# Nanobody variants against a Pseudomonadota NUDIX hydrolase

Target, a NUDIX hydrolase (possibly one domain of it): MADDEIVAIVDEENRLVDALTRLEMRSRRLIHRATYVLVFNSADELFVQKRTTIKDMYPGYYDLAAGGVVLNDESYQLSAEREAAEELGIRQTPIEHCFDFFYEDDLNRIWGAVFKCVYDGEFVLQPEEVESGRFMSVDAVRNGEVSPVTPDSEVALEHFLSL

Starting nanobody, numbered sequentially along the chain: EVQLVESGGGLVQAGGSLRLSCVASGINIKFASLAWYRQPPGNERDWVATITSSTKSYADSVKGRFTVSRDNAKNTLYLQMNSLEPEDTATYYCWDYVRRIWGQGTLVTVSS

Backbone model:
Amino acid sequence: MADDEIVAIVDEENRLVDALTRLEMRSRRLIHRATYVLVFNSADELFVQKRTTIKDMYPGYYDLAAGGVVLNDESYQLSAEREAAEELGIRQTPIEHCFDFFYEDDLNRIWGAVFKCVYDGEFVLQPEEVESGRFMSVDAVRNGEVSPVTPDSEVALEHFLSL
Amino acid sequence: EVQLVESGGGLVQAGGSLRLSCVASGINIKFASLAWYRQPPGNERDWVATITSSTKSYADSVKGRFTVSRDNAKNTLYLQMNSLEPEDTATYYCWDYVRRIWGQGTLVTVSS
């Protein structure tokens, strides 16, 4: 995502308050919206992705969800569908909203929306974003069989499993 | 039911150290994603540190002085606070991101 893209800025209650560049959002540590699409196959395995080393955030980490920063004038739903298509080649497949959550660390302040997608088709991985991916059992992921994992996607998965 | 109970707060001189505990019940801390927040007198809650199973992160104001950790056998989250400053005076809360639960807080007062 380019530094000059205009992203949605929200307050602590997830109310839209501004539209600013990605660069300004990062430099001022503003709260942004992001999507987290948990992709399962029909055998209930989770699609785990490895981020490329050229990513600006968490290069080379494992991601438990597809998704990204929500753009200005973009709904969570449209953002989730766009990111799943762009990163994984998932099209014409239901992507169903599950819940929202707030997450904060030294890099990010995020109002995230978590979605579920069941997909048994072929993947077309975006080479700039996703180095590789494979289905894994949820237990294997939780037992640390891939590391390091993006901490926000880990929160998303654990929240999903608690429902 | 899920509960988080903080302890270890008190009065300490500037430059001193304290370790806060957050004992969890009703959840397995091994899989929990937790944070420490603090609320200075008359102010809003501020983020201090986040711990997941794979990462730890800290606010700039505490980086290098505070360490978050967990003891899975005791189901307890810790915040080790060193080189304390008067600006660290606050009620400290642990927070569970998944269950959206706060503890009741523990007061830390740093005197000069």
């Amino acid at each position: 995502m380019a530094d000059d893209e205009i992203v949605a800025i929200v307050d602590e209650e997830n109310r839209l308050v501004d539209a600013l560049t990605r660069l300004e959002m990062r430099s001022r540590r503003l709260i942004h919206r992001a999507t987290y699409v948990l992709v399962f196959n029909s055998a209930d395995e989770l699609f785990v992705q490895k981020r490329t080393t050229i990513k600006d955030m968490y290069p080379g980490y494992y991601d438990l969800a597809a998704g990204g920063v929500v753009l200005n004038d973009e709904s969570y739903q449209l953002s989730a569908e766009r990111e799943a298509a762009e990163e994984l080649g998932i099209r014409q497949t239901p992507i169903e909203h599950c819940f929202d959550f707030f997450y904060e660390d030294d890099l990010n302040r995020i109002w995230g929306a978590v979605f579920k997608c069941v997909y048994d088709g072929e993947f077309v991985l975006q080479p700039e974003e996703v180095e590789s991916g494979r289905f894994m059992s949820v237990d294997a992921v939780r037992n640390g069989e891939v590391s390091p994992v993006t901490p926000d996607s880990e929160v998303a998965l654990e929240h999903f499993l608690s429902l | 039911e899920v509960q988080l109970v903080e302890s270890g707060g008190g009065l300490v001189q500037a430059g001193g150290s304290l370790r806060l505990s957050c004992v969890a019940s009703g959840i397995n801390i091994k899989f929990a994603s937790l944070a420490w927040y603090r609320q200075p007198p008359g102010n809003e809650r501020d983020w201090v540190a986040t711990i997941t199973s794979s990462t730890k992160s800290y606010a700039d104001s505490v980086k290098g002085r505070f360490t978050v950790s967990r003891d899975n056998a005791k189901n307890t989250l810790y915040l080790q606070m060193n080189s304390l400053e008067p600006e660290d005076t606050a009620t400290y809360y642990c927070w569970d991101y998944v269950r959206r639960i706060w503890g009741q807080g523990t007061l830390v007062t740093v005197s000069s």

Nothing was measured in the lab, so every structure and outcome here is a computed prediction.

Variant 1. Ser54Leu rendered the binder far less potent in the prediction. In CDR2, Ser54 had hydrogen-bonded to the target's Glu154 and Val149 backbone. Leucine has no hydroxyl for such bonds, which may be why no reliable pose emerged.

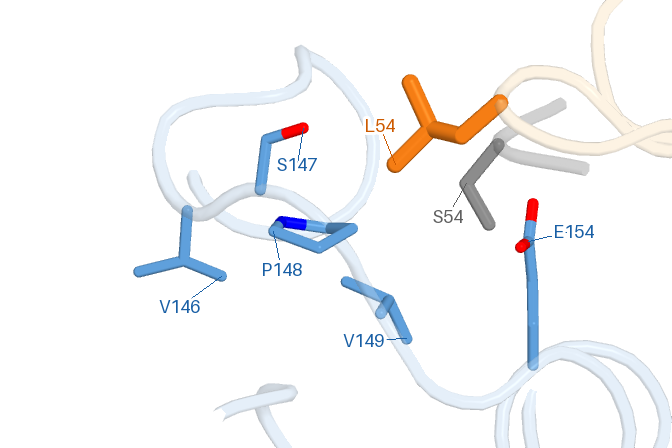
Ser54Leu laid onto the baseline pose near Val149 and Glu154, with the old side chain gray, the new one orange and target residues blue. The close-ups each come from a single predicted structure, whose polar contacts are dashed; the description keeps to bonds found in a majority of the models.

Variant 2. Ser33Leu with Ser54Glu was a large predicted regression, again without a credible pose. Ser33, in CDR1, had only grazed the target's Val155. Glutamate at 54 would put negative charge beside the target's Glu154, but the added bulk at 33 could also have been responsible.

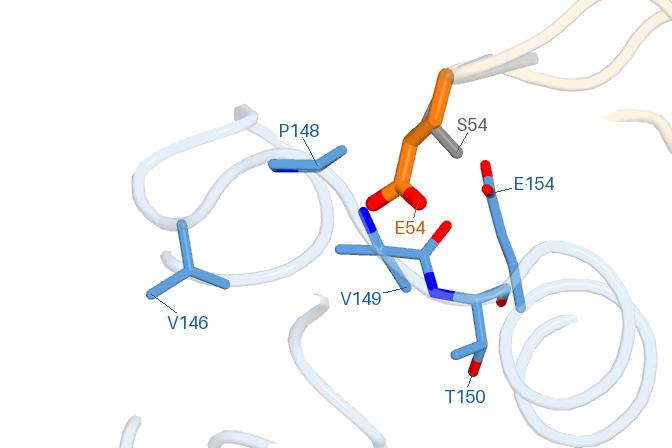
Ser54Glu laid onto the baseline pose near the target's Val149 and Glu154.

Variant 3. With Ser33Ala and Val98Ile, the binder was predicted to bind far better, and this became the baseline. Ala33 packed against the target's Val155, while Ile98 in CDR3 kept valine's contacts with Glu158 and His159. Framework Tyr37 gained packing on the target's Glu104, and binder Glu44 no longer sat near the like-charged target Glu12. A snugger nonpolar fit was plausible, though neither mutation was tested alone.

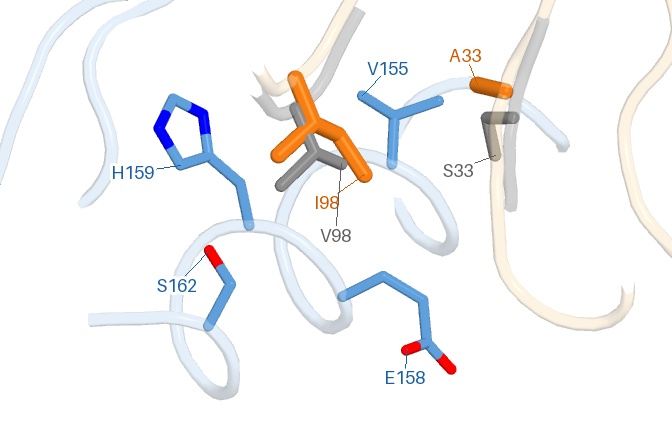
Ser33Ala and Val98Ile with the target's Val155, Glu158 and His159.

Variant 4. Phe31Met made the binder much weaker in the prediction. Both side chains at this CDR1 position lay against the target's Arg142 and Glu158, so the contacts did not explain the drop.

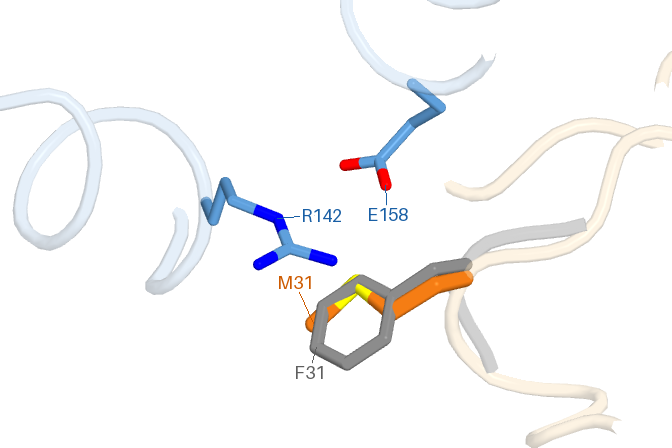
Phe31Met beside the target's Arg142 and Glu158.

Variant 5. Ser53Phe was a predicted step back from the baseline. This CDR2 residue traded a hydrogen bond to the target's Glu154 for packing against Glu154 and Glu158. Binder Ser54 lost its bond to the Val149 backbone, and Tyr37 its packing on Glu104. An aromatic ring probably suited this acidic patch poorly.

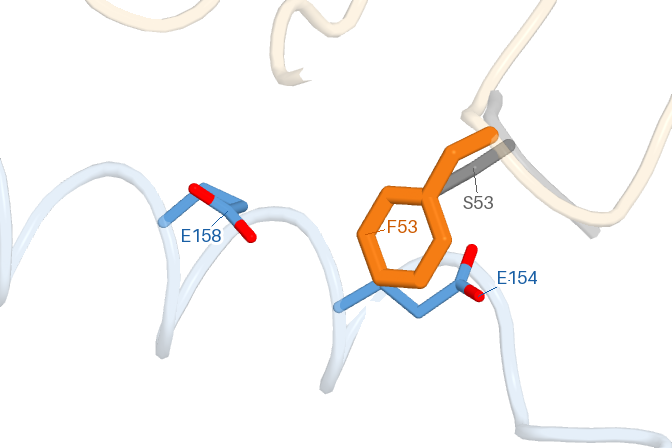
Ser53Phe beside the target's Glu154 and Glu158.

Variant 6. As for Tyr58Lys, the modelled binder ended up binding better, and the mutation joined the baseline. Both residues at this CDR2 position only brushed the target's Asp106. Binder Ser54 gained a backbone hydrogen bond to Glu154, while Ser53 lost a bond to it. Positive charge near an acidic surface may have helped, although no salt bridge appeared.

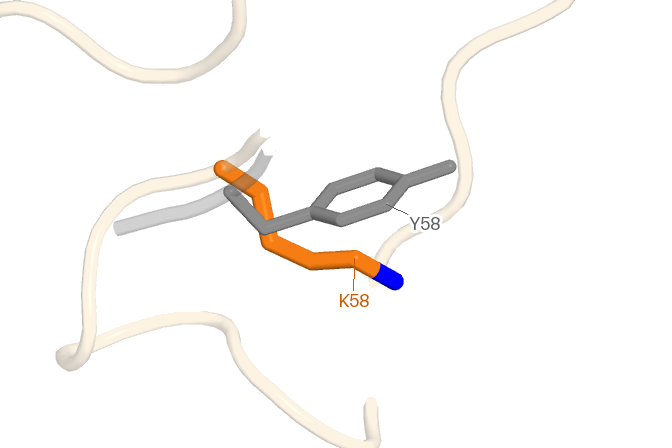
Tyr58Lys, with no target residue close enough to be drawn.

Variant 7. Thr50His with Ser53Asn left the binder far less potent by prediction. His50, in CDR2, still packed on the target's Tyr103 and Asp105 but lacked threonine's hydrogen bond to the Glu104 backbone. Asn53 kept its backbone bond to Glu154, and binder Glu44 again approached target Glu12. The missing bond at 50 was a likely cause, though the pair was not separated.

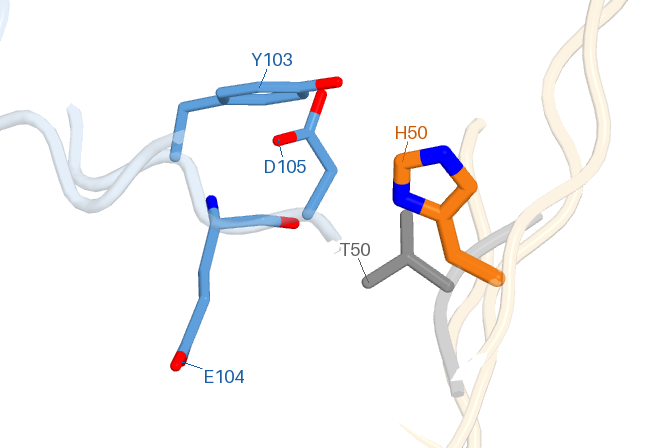
Thr50His with the target's Tyr103, Glu104 and Asp105.

Variant 8. Ile29Leu with Phe31Leu brought no real predicted change, and the baseline stayed. Position 29 had no steady target contact either way, and Leu31 preserved the packing on the target's Arg142 and Glu158. Gains and losses nearby, including rearranged CDR2 bonds to Glu154, seemingly cancelled. An aromatic ring at 31 thus appeared dispensable, at least alongside Leu29.

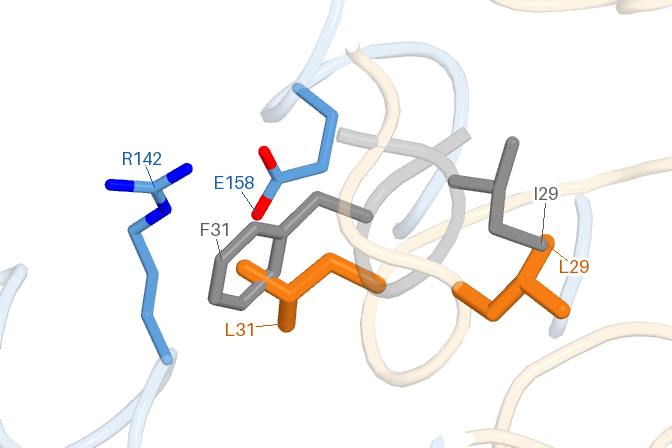
Ile29Leu and Phe31Leu with the target's Arg142 and Glu158.

Variant 9. With Tyr97Asn, the binder was expected to bind worse. In CDR3, Tyr97 had rested on the target's Phe102 and Tyr103 and hydrogen-bonded to the Glu104 backbone. Asparagine bonded instead to His159 and the Phe102 backbone, and binder Tyr37 lost its packing on Glu104. The new polar contacts apparently could not replace the aromatic ones.

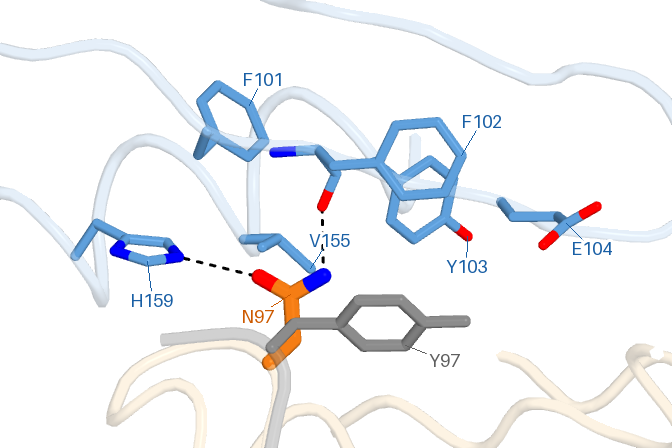
Tyr97Asn among the target's Phe102, Tyr103, Glu104 and His159.

Variant 10. Thr52Val sharply reduced the binder's predicted potency. Valine, nearly threonine's shape, kept this CDR2 position against the target's Tyr103 and added packing on Pro151, Glu154 and Val155. However, the hydrogen bond to Glu154 vanished, as did those from binder Ser54. The hydroxyl seemed to matter more than extra packing.

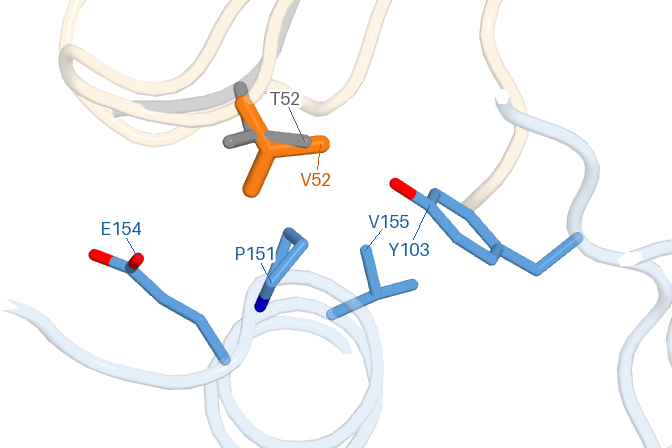
Thr52Val among the target's Tyr103, Pro151, Glu154 and Val155.

Variant 11. Phe31Glu with Tyr97Lys fell far below the baseline in the prediction, and the pose changed. Glu31 held no steady contact where phenylalanine had met the target's Arg142 and Glu158. Lys97 left Phe102, Tyr103 and Glu104 for a salt bridge with Glu158, which apparently could not offset the loss of two packing residues.

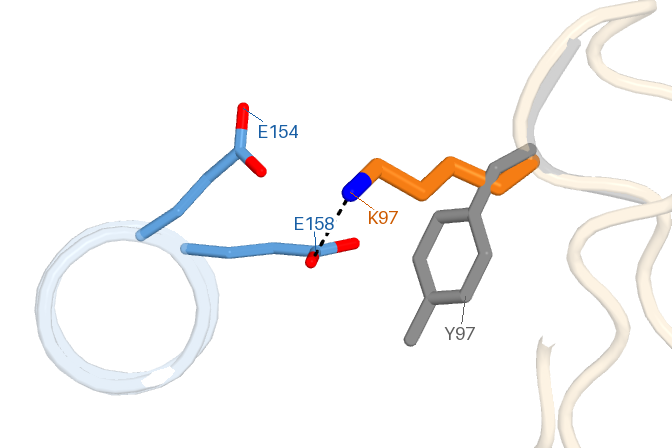
Tyr97Lys near the target's Glu154 and Glu158, with the old binder laid onto the new pose.

Variant 12. As for Phe31Val with Ile98Tyr, predicted binding ended up far worse. Val31 no longer reached the target's Arg142 and Glu158. Tyr98 packed on Val155 and Glu158 and made a backbone bond to His159, while binder Ala33 lost Val155 and Thr52 lost its bond to Glu154. Too little side chain at 31, too much at 98, or both could have been responsible.

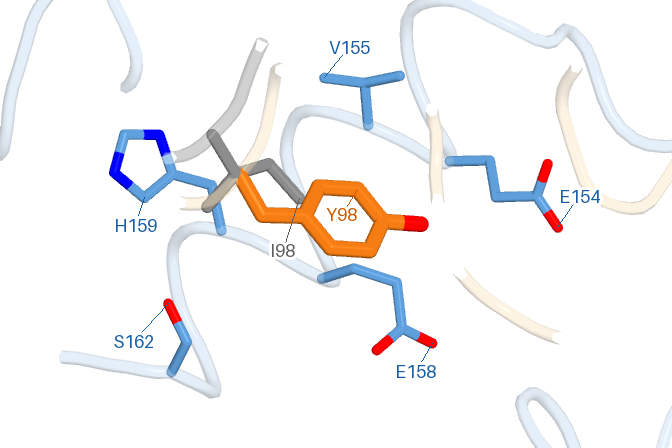
Ile98Tyr beside the target's Val155, Glu158 and His159.

Variant 13. Ala33Leu rendered the binder far less potent in the model. Leucine spread beyond the target's Val155 onto Glu154 and Glu158, but binder Phe31 lost both Arg142 and Glu158, and Tyr37 lost its packing on Glu104. The site probably had room only for a small residue, consistent with variant 2.

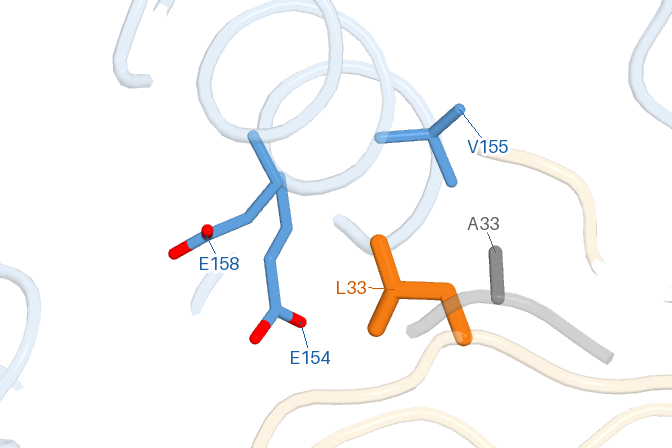
Ala33Leu against the target's Glu154, Val155 and Glu158.

Variant 14. Phe31Ser with Ser54Val was a large predicted setback. Ser31 made only glancing contact with the target's Arg142 and Glu158. Val54 packed on Arg142, Gly144, Val149 and Glu154, keeping the backbone bond to Glu154 but not the side-chain one. Other CDR2 residues gained contacts, yet Thr50 let go of Tyr103 and Glu104. Either mutation might have unsettled the interface.

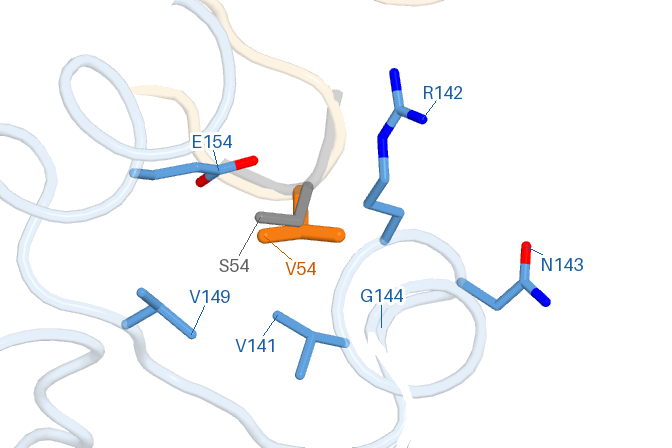
Ser54Val near the target's Arg142, Val149 and Glu154, with the old binder laid onto the new pose.

Variant 15. With Ser53Lys and Ile98Thr, the binder was predicted to bind about as well as before, and neither was kept. Lys53 formed a salt bridge with the target's Glu158 and bonded to the Arg142 backbone, in place of serine's backbone bond to Glu154. Thr98 gave up Glu158, packed on Phe101 and His159, and hydrogen-bonded to His159. Both may have been neutral, or one may have offset the other.

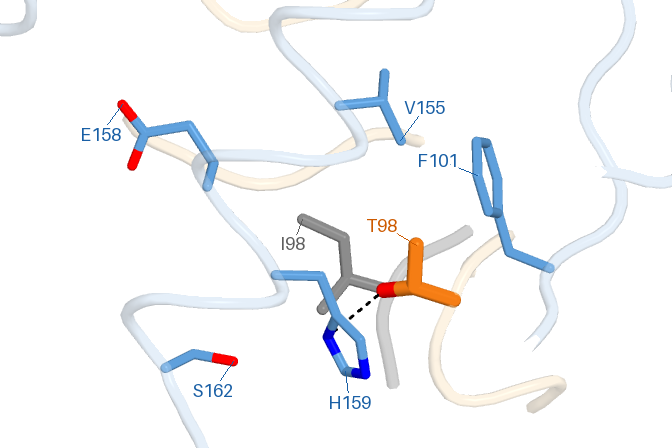
Ile98Thr near the target's Phe101, Glu158 and His159.

Variant 16. Thr50Tyr made the binder much less potent by prediction. Tyrosine kept the target's Asp105 and reached Pro151, but lost Tyr103 and the hydrogen bond to the Glu104 backbone. Binder Phe31, Ala33 and Thr55 also shed contacts. Like histidine in variant 7, the ring was probably too large to take threonine's place against the target strand.

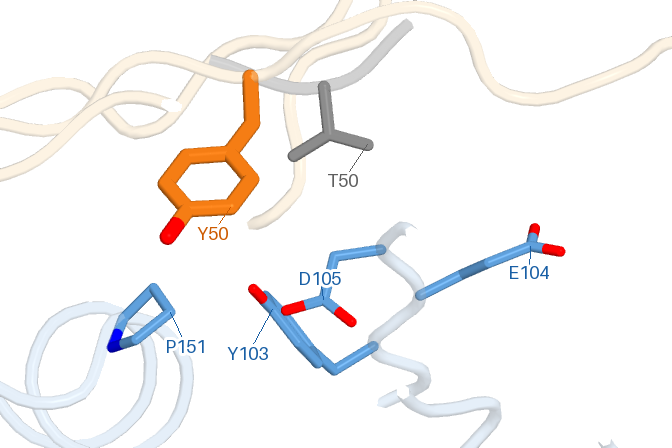
Thr50Tyr among the target's Tyr103, Glu104, Asp105 and Pro151.

Variant 17. Ser53Thr with Arg100Ser was predicted to be level with the baseline and was not kept. Thr53 retained the backbone hydrogen bond to the target's Glu154. In CDR3, Ser100 lost arginine's bond to the backbone of the target's Asp100 and made no steady contact, suggesting that this bond contributed little.

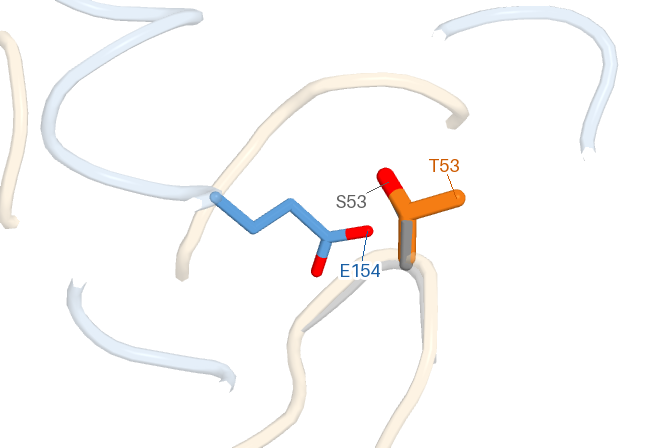
Ser53Thr beside the target's Glu154.

The best design was variant 6, which carried Ser33Ala, Tyr58Lys and Val98Ile. It was predicted to bind far better than the starting nanobody, with a confidently modelled interface.

Final sequence: EVQLVESGGGLVQAGGSLRLSCVASGINIKFAALAWYRQPPGNERDWVATITSSTKSKADSVKGRFTVSRDNAKNTLYLQMNSLEPEDTATYYCWDYIRRIWGQGTLVTVSS

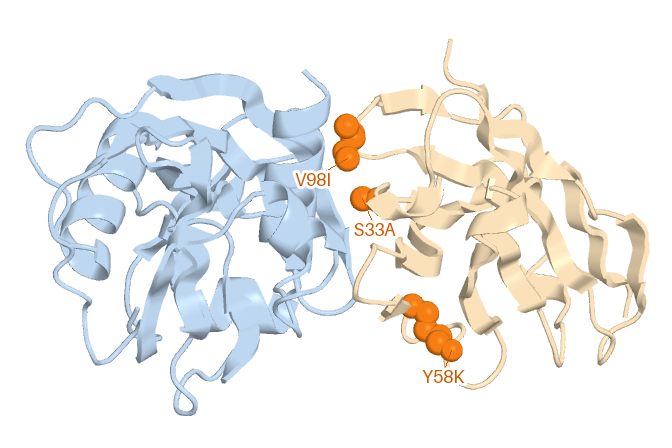
The final complex, with the target pale blue, the binder pale orange and the side chains that differ from the start as orange spheres.

The predictions favored a binder that gripped two parts of this target. Along the strand from Phe102 to Asp105, they favored a small hydroxyl residue at binder position 50 and an aromatic one at 97, with Thr50 and Tyr97 both bonding to the Glu104 backbone. Framework Tyr37 and Trp47 also lay against this region but were never varied. On the helix, the target's Glu154 was best served by the hydroxyls of Thr52 and Ser54, and its Val155 by the small Ala33. Isoleucine at 98 lay on Glu158 and His159, while phenylalanine at 31, or leucine alongside Leu29, covered Arg142 and Glu158. Lysine was preferred to tyrosine at 58, near the target's Asp106.

Binder positions 29, 53 and 100 tolerated some changes in paired mutations. The predictions disfavored bulk at 33 and 50, phenylalanine at 53, hydroxyl loss at 52 or 54, and replacing Tyr97 with a polar residue. Methionine at 31 also fared badly, as did every pair with a short or acidic residue there. Added packing or a new salt bridge generally did not make up for disturbing the existing contacts.